A phenylalanine sits on a strand near the end of the target's chain, with a second one close by at the very tip. The target is a DUF2963 domain-containing protein from Candidatus Phytoplasma solani, and the sequence used here may be just one domain of it.

Target sequence: MVRPLKTINNQRRIKKMQKAKEYQTINYQSDGKTINFIEEFDPSTDKPVKTTFYQSDGTTVDYISEFDPSTRKIVKVTNFQQDGTTVDSISDFDPSTGKKVKTINYRSDGTIIDIFNF

The binder is a nanobody, which starts as: QVQLVESGGGLVQAGGSLRLSCAASGYTLSDYAMGWFRQAPGKEREGVAAMYWSDGSTLYADSVKGRFTISRDKGKNTVYLQMDSLKPEDTATYYCAAEDAVSPRRSRPHWGQGTQVTVSS

Predicted complex (target, then binder):
């Protein structure tokens, strides 16, 4: 009874094609092992949509930048507290100028400290 | 440590003018936006005018366009709010504020203590 080599190769190809459709790149720190940041791309335009920056441990989120796909400028930044899960601040940027226009600052319990609207 | 000191508030009749000043100390403003906010009793604090220090570009609330002008003196690290054609609805506590407007990293806005503007009819 012959093993179906095509089946094994097809599963590897499918996984490879699925990963290419879910397009992202991993950037490492100088040790080549610890994650510095991950970039996510829109597969239809090949343009960046989101970058996740990690703390020095390579596993705890520091902040997330989101991009306007047409201008490629930052439109939103979410900063996390040291735990990597509690939101510390959210800032909005004007995609035409790249300038910050709003920041909401949060306490650790999720209540708002203040809102800065330009 | 950033400190903001407002001055220039007061009582004025409708149609009059006032000029607010806000002096900043303790930091370099090149990446900052500075602006004016106001809060009347029982209302939410609202943005009035802002200036981006890097290029001098400005933003105004629709309610004050054509009546209020934000300006700066770079040598004194000071922003001004010239308020002309004042109306009773402009009555509020006016706050100066500054925030890093360029860096994607976390920053906290700095607030002054506020100066009262009262416009009588």

Residues are numbered sequentially along each chain, not by an antibody scheme. Every replacement is in the binder, whose variable loops are called CDR1, CDR2 and CDR3. All the structures and effects on binding described here are computed predictions, not measurements.

Is glutamate in place of Tyr52 in CDR2, with tyrosine in place of Ser107 in CDR3, an upgrade? Neither old residue has reliable contacts, because the starting nanobody has no settled position on the target. The pair is a predicted downgrade, and the starting design stays. The variant cannot be placed reliably either, so contacts offer no explanation.

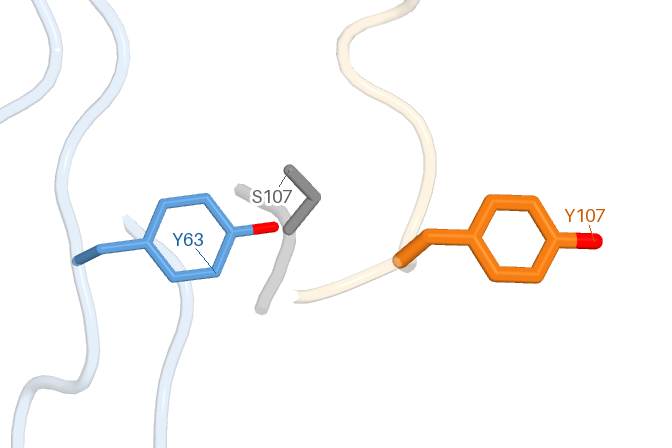
Tyrosine in place of Ser107 is shown with target Tyr63, the old binder laid onto the new pose, with the old side chain gray, the new one orange and the target blue. Dashes in these pictures mark polar contacts in a single prediction; some don't hold up in repeat predictions, and the text doesn't count them.

Does the starting design become a better binder with arginine in place of Tyr52 and, in CDR3, tyrosine in place of Glu99 and valine in place of Pro104? Yes, it is predicted to be far better, and all three replacements are carried forward.

The nanobody now takes up a definite position. Arg52 lies against target Lys99 and hydrogen-bonds to the backbone of target Lys100. Tyr99 rests against the target's Asp114, Phe116 and Phe118 and hydrogen-bonds to that aspartate. Val104 meets target Val77 and Phe93, while its backbone hydrogen-bonds to target Asn79. Covering these hydrophobic side chains plausibly helps, though no single replacement can take the credit.

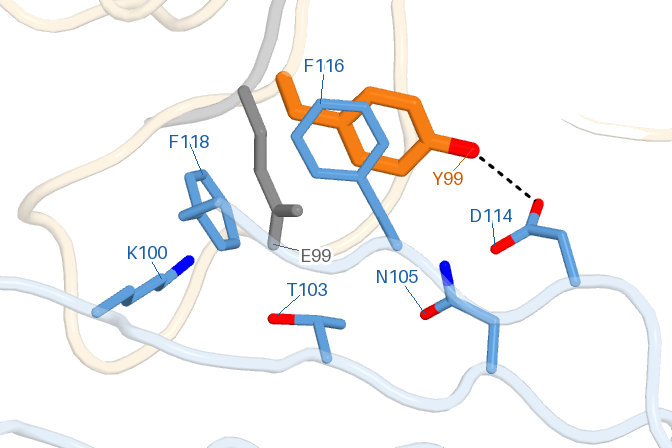
Tyrosine in place of Glu99 is shown with target Asp114, Phe116 and Phe118.

Consider serine in place of Asp100, a CDR3 residue whose backbone hydrogen-bonds to target Lys100: does binding drop? Yes, predicted binding drops sharply, and the nanobody loses its defined position. Serine has the same backbone, so that contact does not explain the loss. An indirect effect on the loop's shape or charge in this particular design is possible.

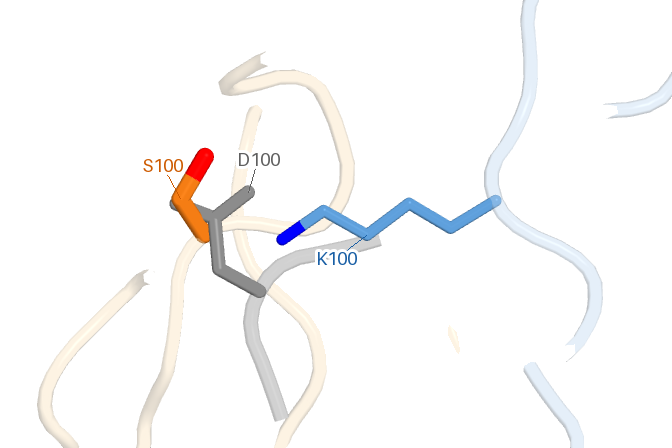
Serine in place of Asp100 is shown with target Lys100.

Is arginine in place of Tyr99, which lies against target Asp114, Phe116 and Phe118, an upgrade? No, it is a large predicted downgrade, with no dependable placement. Although arginine could in principle pair with the aspartate, a flexible, charged side chain is probably a poor substitute for a ring beside the phenylalanines.

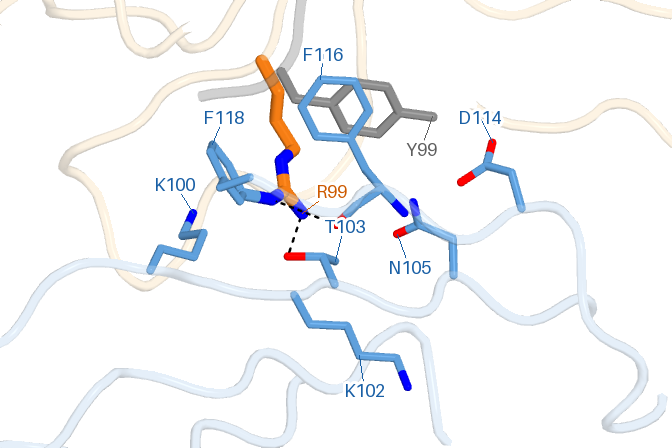
Arginine in place of Tyr99 is shown with target Asp114, Phe116 and Phe118.

The next design has tyrosine in place of Gly35 in CDR1, alanine in place of Ser103 and aspartate in place of Arg105. Gly35 only grazes target Phe116, and the backbone of Ser103 hydrogen-bonds to target Lys100. Arg105 forms a salt bridge with target Asp62, leans on target Tyr63 and hydrogen-bonds to target Asn79. Is this a better binder than the best design so far? No, it is predicted to be far poorer, and its position is uncertain. Aspartate may be repelled by target Asp62, but the other replacements could also contribute.

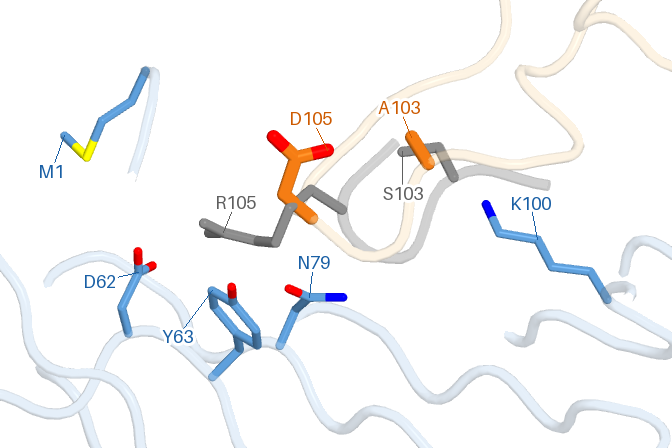
Aspartate in place of Arg105 and alanine in place of Ser103 are shown with target Asp62, Tyr63, Asn79 and Lys100.

Take glutamine in place of Arg52 and isoleucine in place of Val102. Arg52 engages target Lys99 and the backbone of target Lys100, while Val102 just brushes target Phe93 and Lys100. Does binding drop? Yes, predicted binding falls steeply.

The nanobody still docks, but Gln52 only skims target Lys99, Lys100 and Phe118, and Ile102 makes little contact. Tyr99 loses target Asp114, and Ala50 loses target Phe116. Gains elsewhere, such as Val104 reaching target Tyr63, evidently do not compensate. Losing arginine's reach and hydrogen bond is a plausible cause, though it is not tested alone.

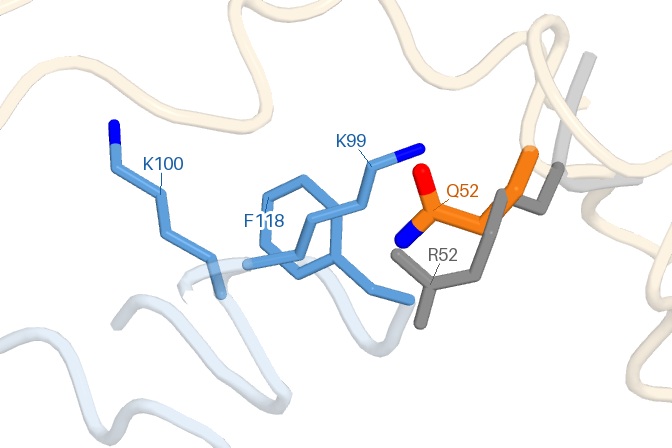
Glutamine in place of Arg52 is shown with target Lys99, Lys100 and Phe118.

Is glutamine in place of Tyr99, with proline in place of Val104, an upgrade? The tyrosine covers target Phe116 and Phe118, and the valine meets target Val77, Phe93 and Asn79. This is a large predicted downgrade, leaving no clear binding position. Glutamine has no ring, while proline restricts the backbone and lacks an amide hydrogen, so either could be responsible.

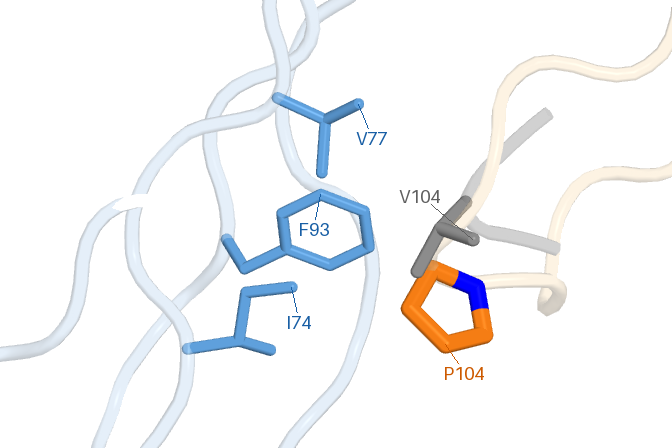
Proline in place of Val104 is shown with target Ile74, Val77 and Phe93.

Does tyrosine in place of Arg105, the CDR3 partner of target Asp62, Tyr63 and Asn79, make a better binder? No, it makes a far poorer one in the prediction, with no trustworthy placement. This single replacement shows that Arg105 matters in its own right. The likely reason is charge, since tyrosine could lie against another ring but cannot form the salt bridge.

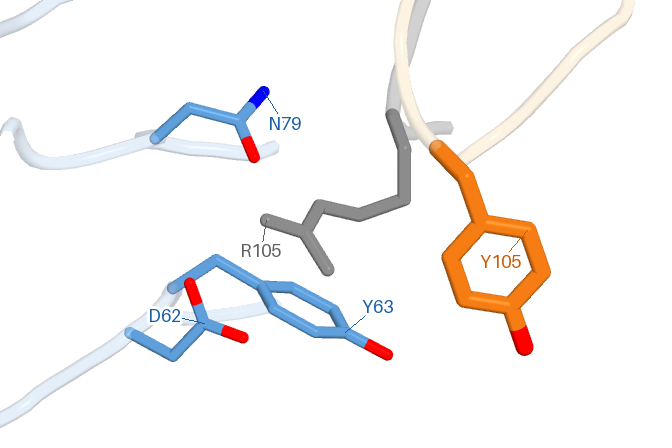
Tyrosine in place of Arg105 is laid onto the earlier design's pose, with target Asp62, Tyr63 and Asn79.

Judge threonine in place of Tyr99, whose side chain spans target Asp114, Phe116 and Phe118: does binding drop? Yes, predicted binding drops, though less than with arginine there. Thr99 still touches both phenylalanines but loses the aspartate. Nearby, the binder's Trp111 picks up target Asp114, Ala50 leaves target Phe116, and Asp55 takes over from Ser54 at target Lys99. Threonine's small, partly nonpolar side chain seems to do only part of tyrosine's job.

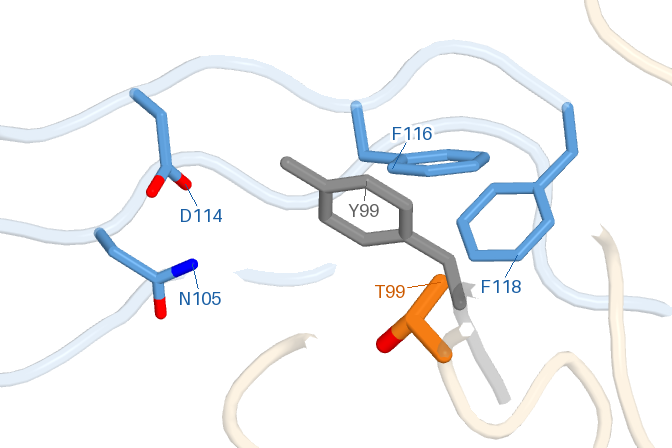
Threonine in place of Tyr99 is shown with target Asn105, Asp114, Phe116 and Phe118.

Another design puts serine in place of Arg52, arginine in place of Ala101 and serine in place of Arg105. The old arginines contact target Lys99 and Asp62 respectively, while Ala101 touches target Phe118 and pairs backbone to backbone with target Lys100. Is it an upgrade? No, it is a severe predicted downgrade, and no binding position stands out. The serines are probably too short to keep the arginines' contacts, and Arg101 may crowd a close approach between the chains.

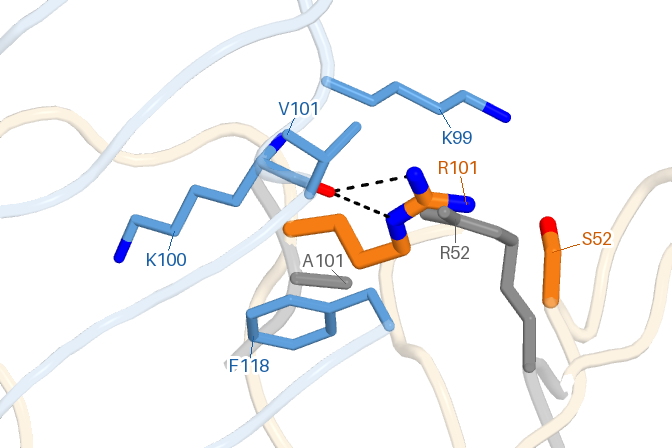
Arginine in place of Ala101 and serine in place of Arg52 are shown with target Lys99, Lys100, Val101 and Phe118.

Is the binder better with proline in place of Ala101, threonine in place of Val104 and threonine in place of Pro109? Ala101 bonds to the backbone of target Lys100, Val104 sits against target Val77 and Phe93, and Pro109 lightly touches target Asn105 and Asp114. The design is predicted to bind far more poorly and cannot be placed with confidence. Moving a proline may reshape CDR3, and Thr104 would bring a hydroxyl to a greasy patch, but these effects cannot be separated.

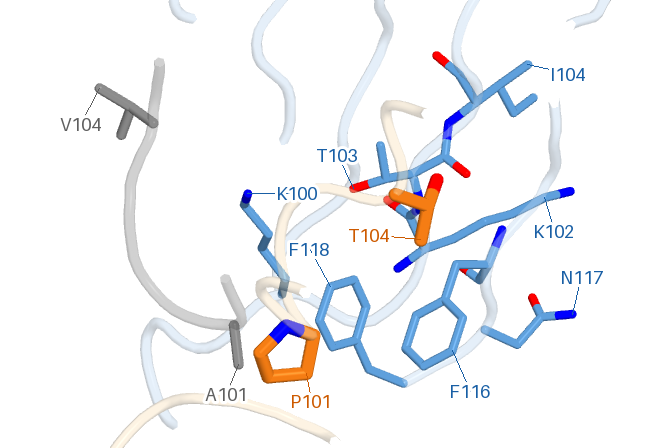
Threonine in place of Val104 and proline in place of Ala101 are laid onto the earlier design's pose, with target Lys100, Thr103, Phe116 and Phe118.

Consider glycine in place of Ser103, glutamate in place of Val104 and glycine in place of Ser107. Ser103 bonds through its backbone to target Lys100, Val104 covers target Val77 and Phe93, and Ser107 hydrogen-bonds to target Ser89 and Asn105. Does binding drop? Yes, predicted binding drops a long way, and the interface is no longer defined. The glycines may loosen the loop, and burying glutamate against hydrophobic residues would be costly.

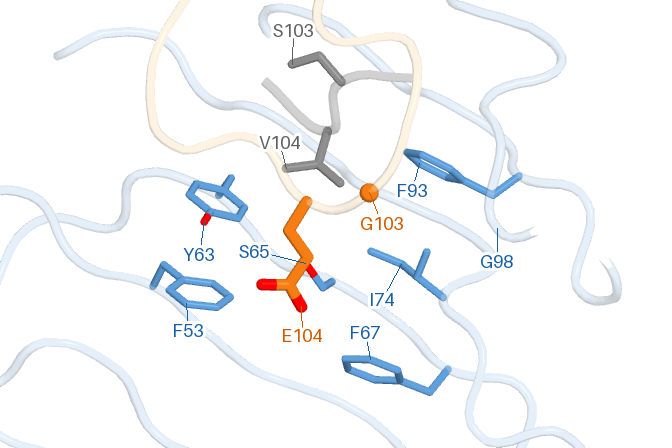
Glutamate in place of Val104 and glycine in place of Ser103 are shown with target Tyr63, Ile74 and Phe93.

Is phenylalanine in place of Gly35, which scarcely reaches target Phe116, an upgrade? Yes, it is a predicted upgrade, and this becomes the best design so far.

Phe35 presses against target Phe116 and Phe118. The binder's Ala33 and Ala50 give up contact with target Phe116 as Ala97 gains it. Tyr99 reaches target Thr103, and a salt bridge from Asp55 replaces the hydrogen bond from Ser54 at target Lys99. The new ring probably fills space that glycine leaves empty beside the target's aromatic pair.

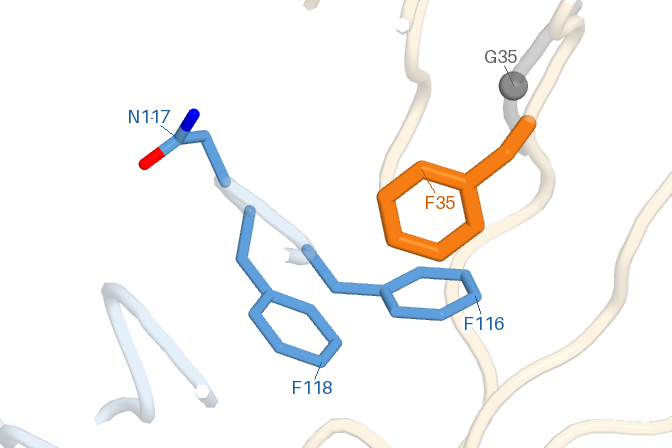
Phenylalanine in place of Gly35 is shown with target Phe116, Asn117 and Phe118.

Do aspartate in place of Ala50, arginine in place of Ser103 and isoleucine in place of Arg106 make a better binder? Ala50, in CDR2, grazes target Asn117, and Ser103 has its backbone bond to target Lys100. Arg106 forms a salt bridge with target Asp88, lies along target Asn79 and hydrogen-bonds to the backbone of target Phe80. The result is a far poorer predicted binder with no settled position. Losing the salt bridge or bringing a charge near the aromatic cluster could each hurt, but no replacement is isolated.

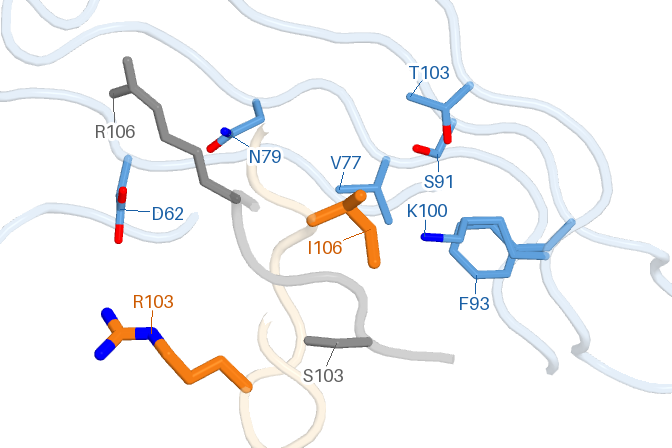
Isoleucine in place of Arg106 and arginine in place of Ser103 are shown with target Asp62, Asn79, Phe93 and Lys100.

Judge aspartate in place of Leu59, a CDR2 residue resting on target Asn117: does binding drop? No, predicted binding holds about steady, and the best design so far keeps its leucine. Asp59 makes no lasting contact with the target, which suggests that the leucine's contact contributes little.

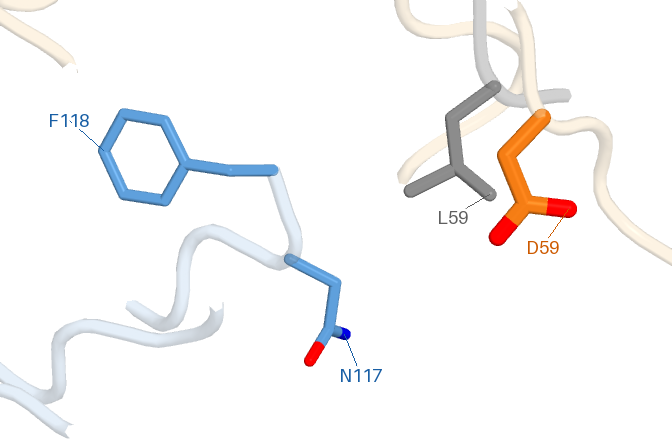
Aspartate in place of Leu59 is shown with target Asn117 and Phe118.

Is serine in place of Asp100, with arginine in place of Ser103, an upgrade? Both old residues hydrogen-bond to target Lys100 through their backbones. The pair is a predicted upgrade, and both replacements are carried forward.

The new residues keep those backbone bonds, and target Lys99 switches from the binder's Asp55 back to Ser54. These contacts do not explain the gain, which may come from loop shape or charge. Ser100 fares badly as a lone replacement, but it now has Arg103 and Phe35 alongside it, so its effect may depend on context.

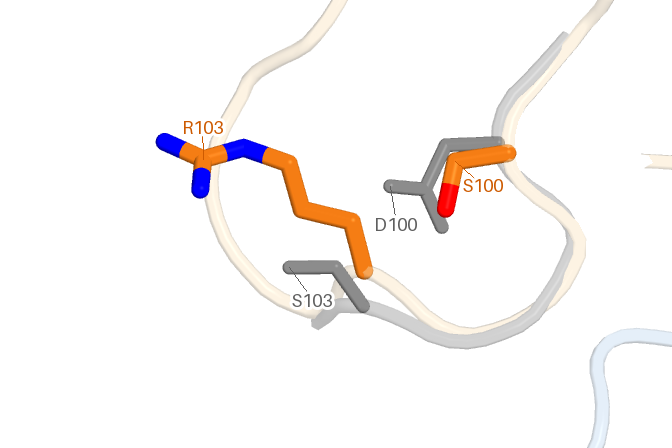
Serine in place of Asp100 and arginine in place of Ser103 are shown, with no target residue close enough to be drawn.

Is the binder better with tryptophan in place of Tyr99 and phenylalanine in place of Arg105? Tyr99 now touches target Thr103, Phe116 and Phe118 and hydrogen-bonds to target Asn105, while Arg105 holds target Asp62 and Tyr63. This version is predicted to be far poorer, and its placement is unreliable. Removing the salt bridge may be enough to account for that, so whether tryptophan fits remains open.

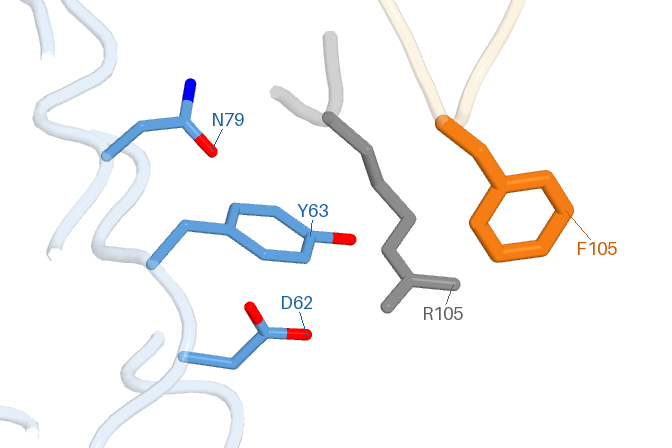
Phenylalanine in place of Arg105 is laid onto the earlier design's pose, with target Asp62, Tyr63 and Asn79.

Take glycine in place of Phe35, glutamate in place of Tyr99 and serine in place of Arg105. Both old rings lie against target Phe116 and Phe118, and the arginine pairs with target Asp62. Does binding drop? Yes, predicted binding drops heavily, with no convincing fit to the target. Stripping away aromatic contact and a salt bridge together probably weakens separate parts of the interface at once.

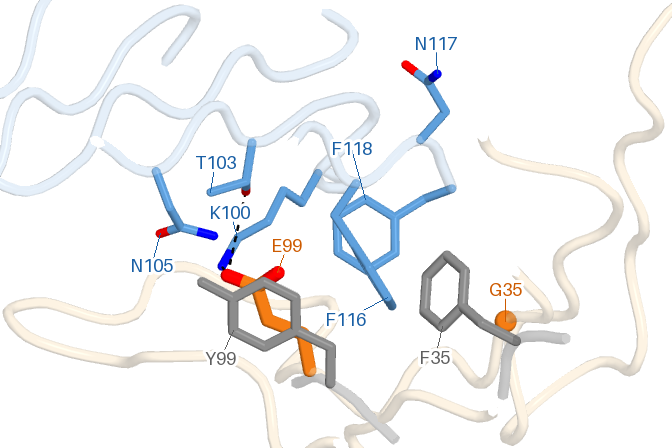
Glutamate in place of Tyr99 and glycine in place of Phe35 are shown with target Thr103, Asn105, Phe116 and Phe118.

Is glycine in place of Phe35, with proline in place of Arg106, an upgrade? Phe35 covers the target's phenylalanine pair, while Arg106 has a salt bridge with target Asp88 and a backbone hydrogen bond to target Asn79. This is a large predicted downgrade, and the nanobody's position becomes uncertain. Proline offers neither a charge nor a backbone amide hydrogen, which probably compounds the loss of the ring.

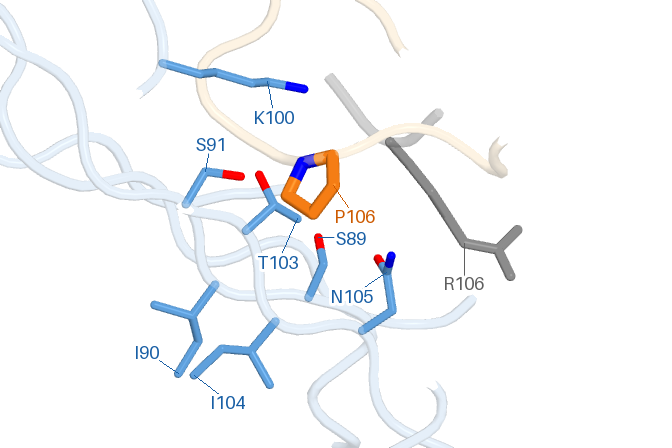
Proline in place of Arg106 is laid onto the earlier design's pose, with target Ser89, Ser91, Thr103 and Asn105.

The best design overall differs from the start by Phe35, Arg52, Tyr99, Ser100, Arg103 and Val104. It is predicted to bind far better than the starting nanobody, through a confidently modelled interface.

Its sequence is: QVQLVESGGGLVQAGGSLRLSCAASGYTLSDYAMFWFRQAPGKEREGVAAMRWSDGSTLYADSVKGRFTISRDKGKNTVYLQMDSLKPEDTATYYCAAYSAVRVRRSRPHWGQGTQVTVSS

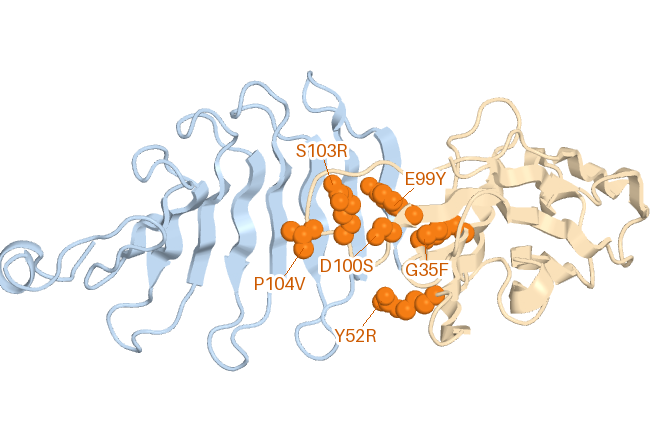
The whole final complex is shown with the target pale blue, the binder pale orange and the side chains that differ from the start as orange spheres.

The predictions favor a binder that surrounds target Phe116 and Phe118 with aromatic and other nonpolar side chains. Phenylalanine at binder position 35 and tyrosine at 99 are each supported by single replacements, and the framework's Phe37 and Trp111 join the same cluster. They also favor positive charge facing the target's aspartates: Arg105 at target Asp62 and, less certainly, Arg106 at target Asp88. A small hydrophobic residue at binder position 104 appears to suit target Val77 and Phe93, and arginine at 52 appears to suit target Lys99 and the adjoining backbone, although both are tested only in combination.

Binder positions 100, 101 and 103 hold target Lys100 through their backbones, so their side chains are best judged together, while position 59 tolerates losing its contact. The predictions argue against removing the arginines at 52, 105 and 106, putting a small or charged residue at 99, or making combinations that bring a polar residue to 104 or new prolines or glycines into CDR3.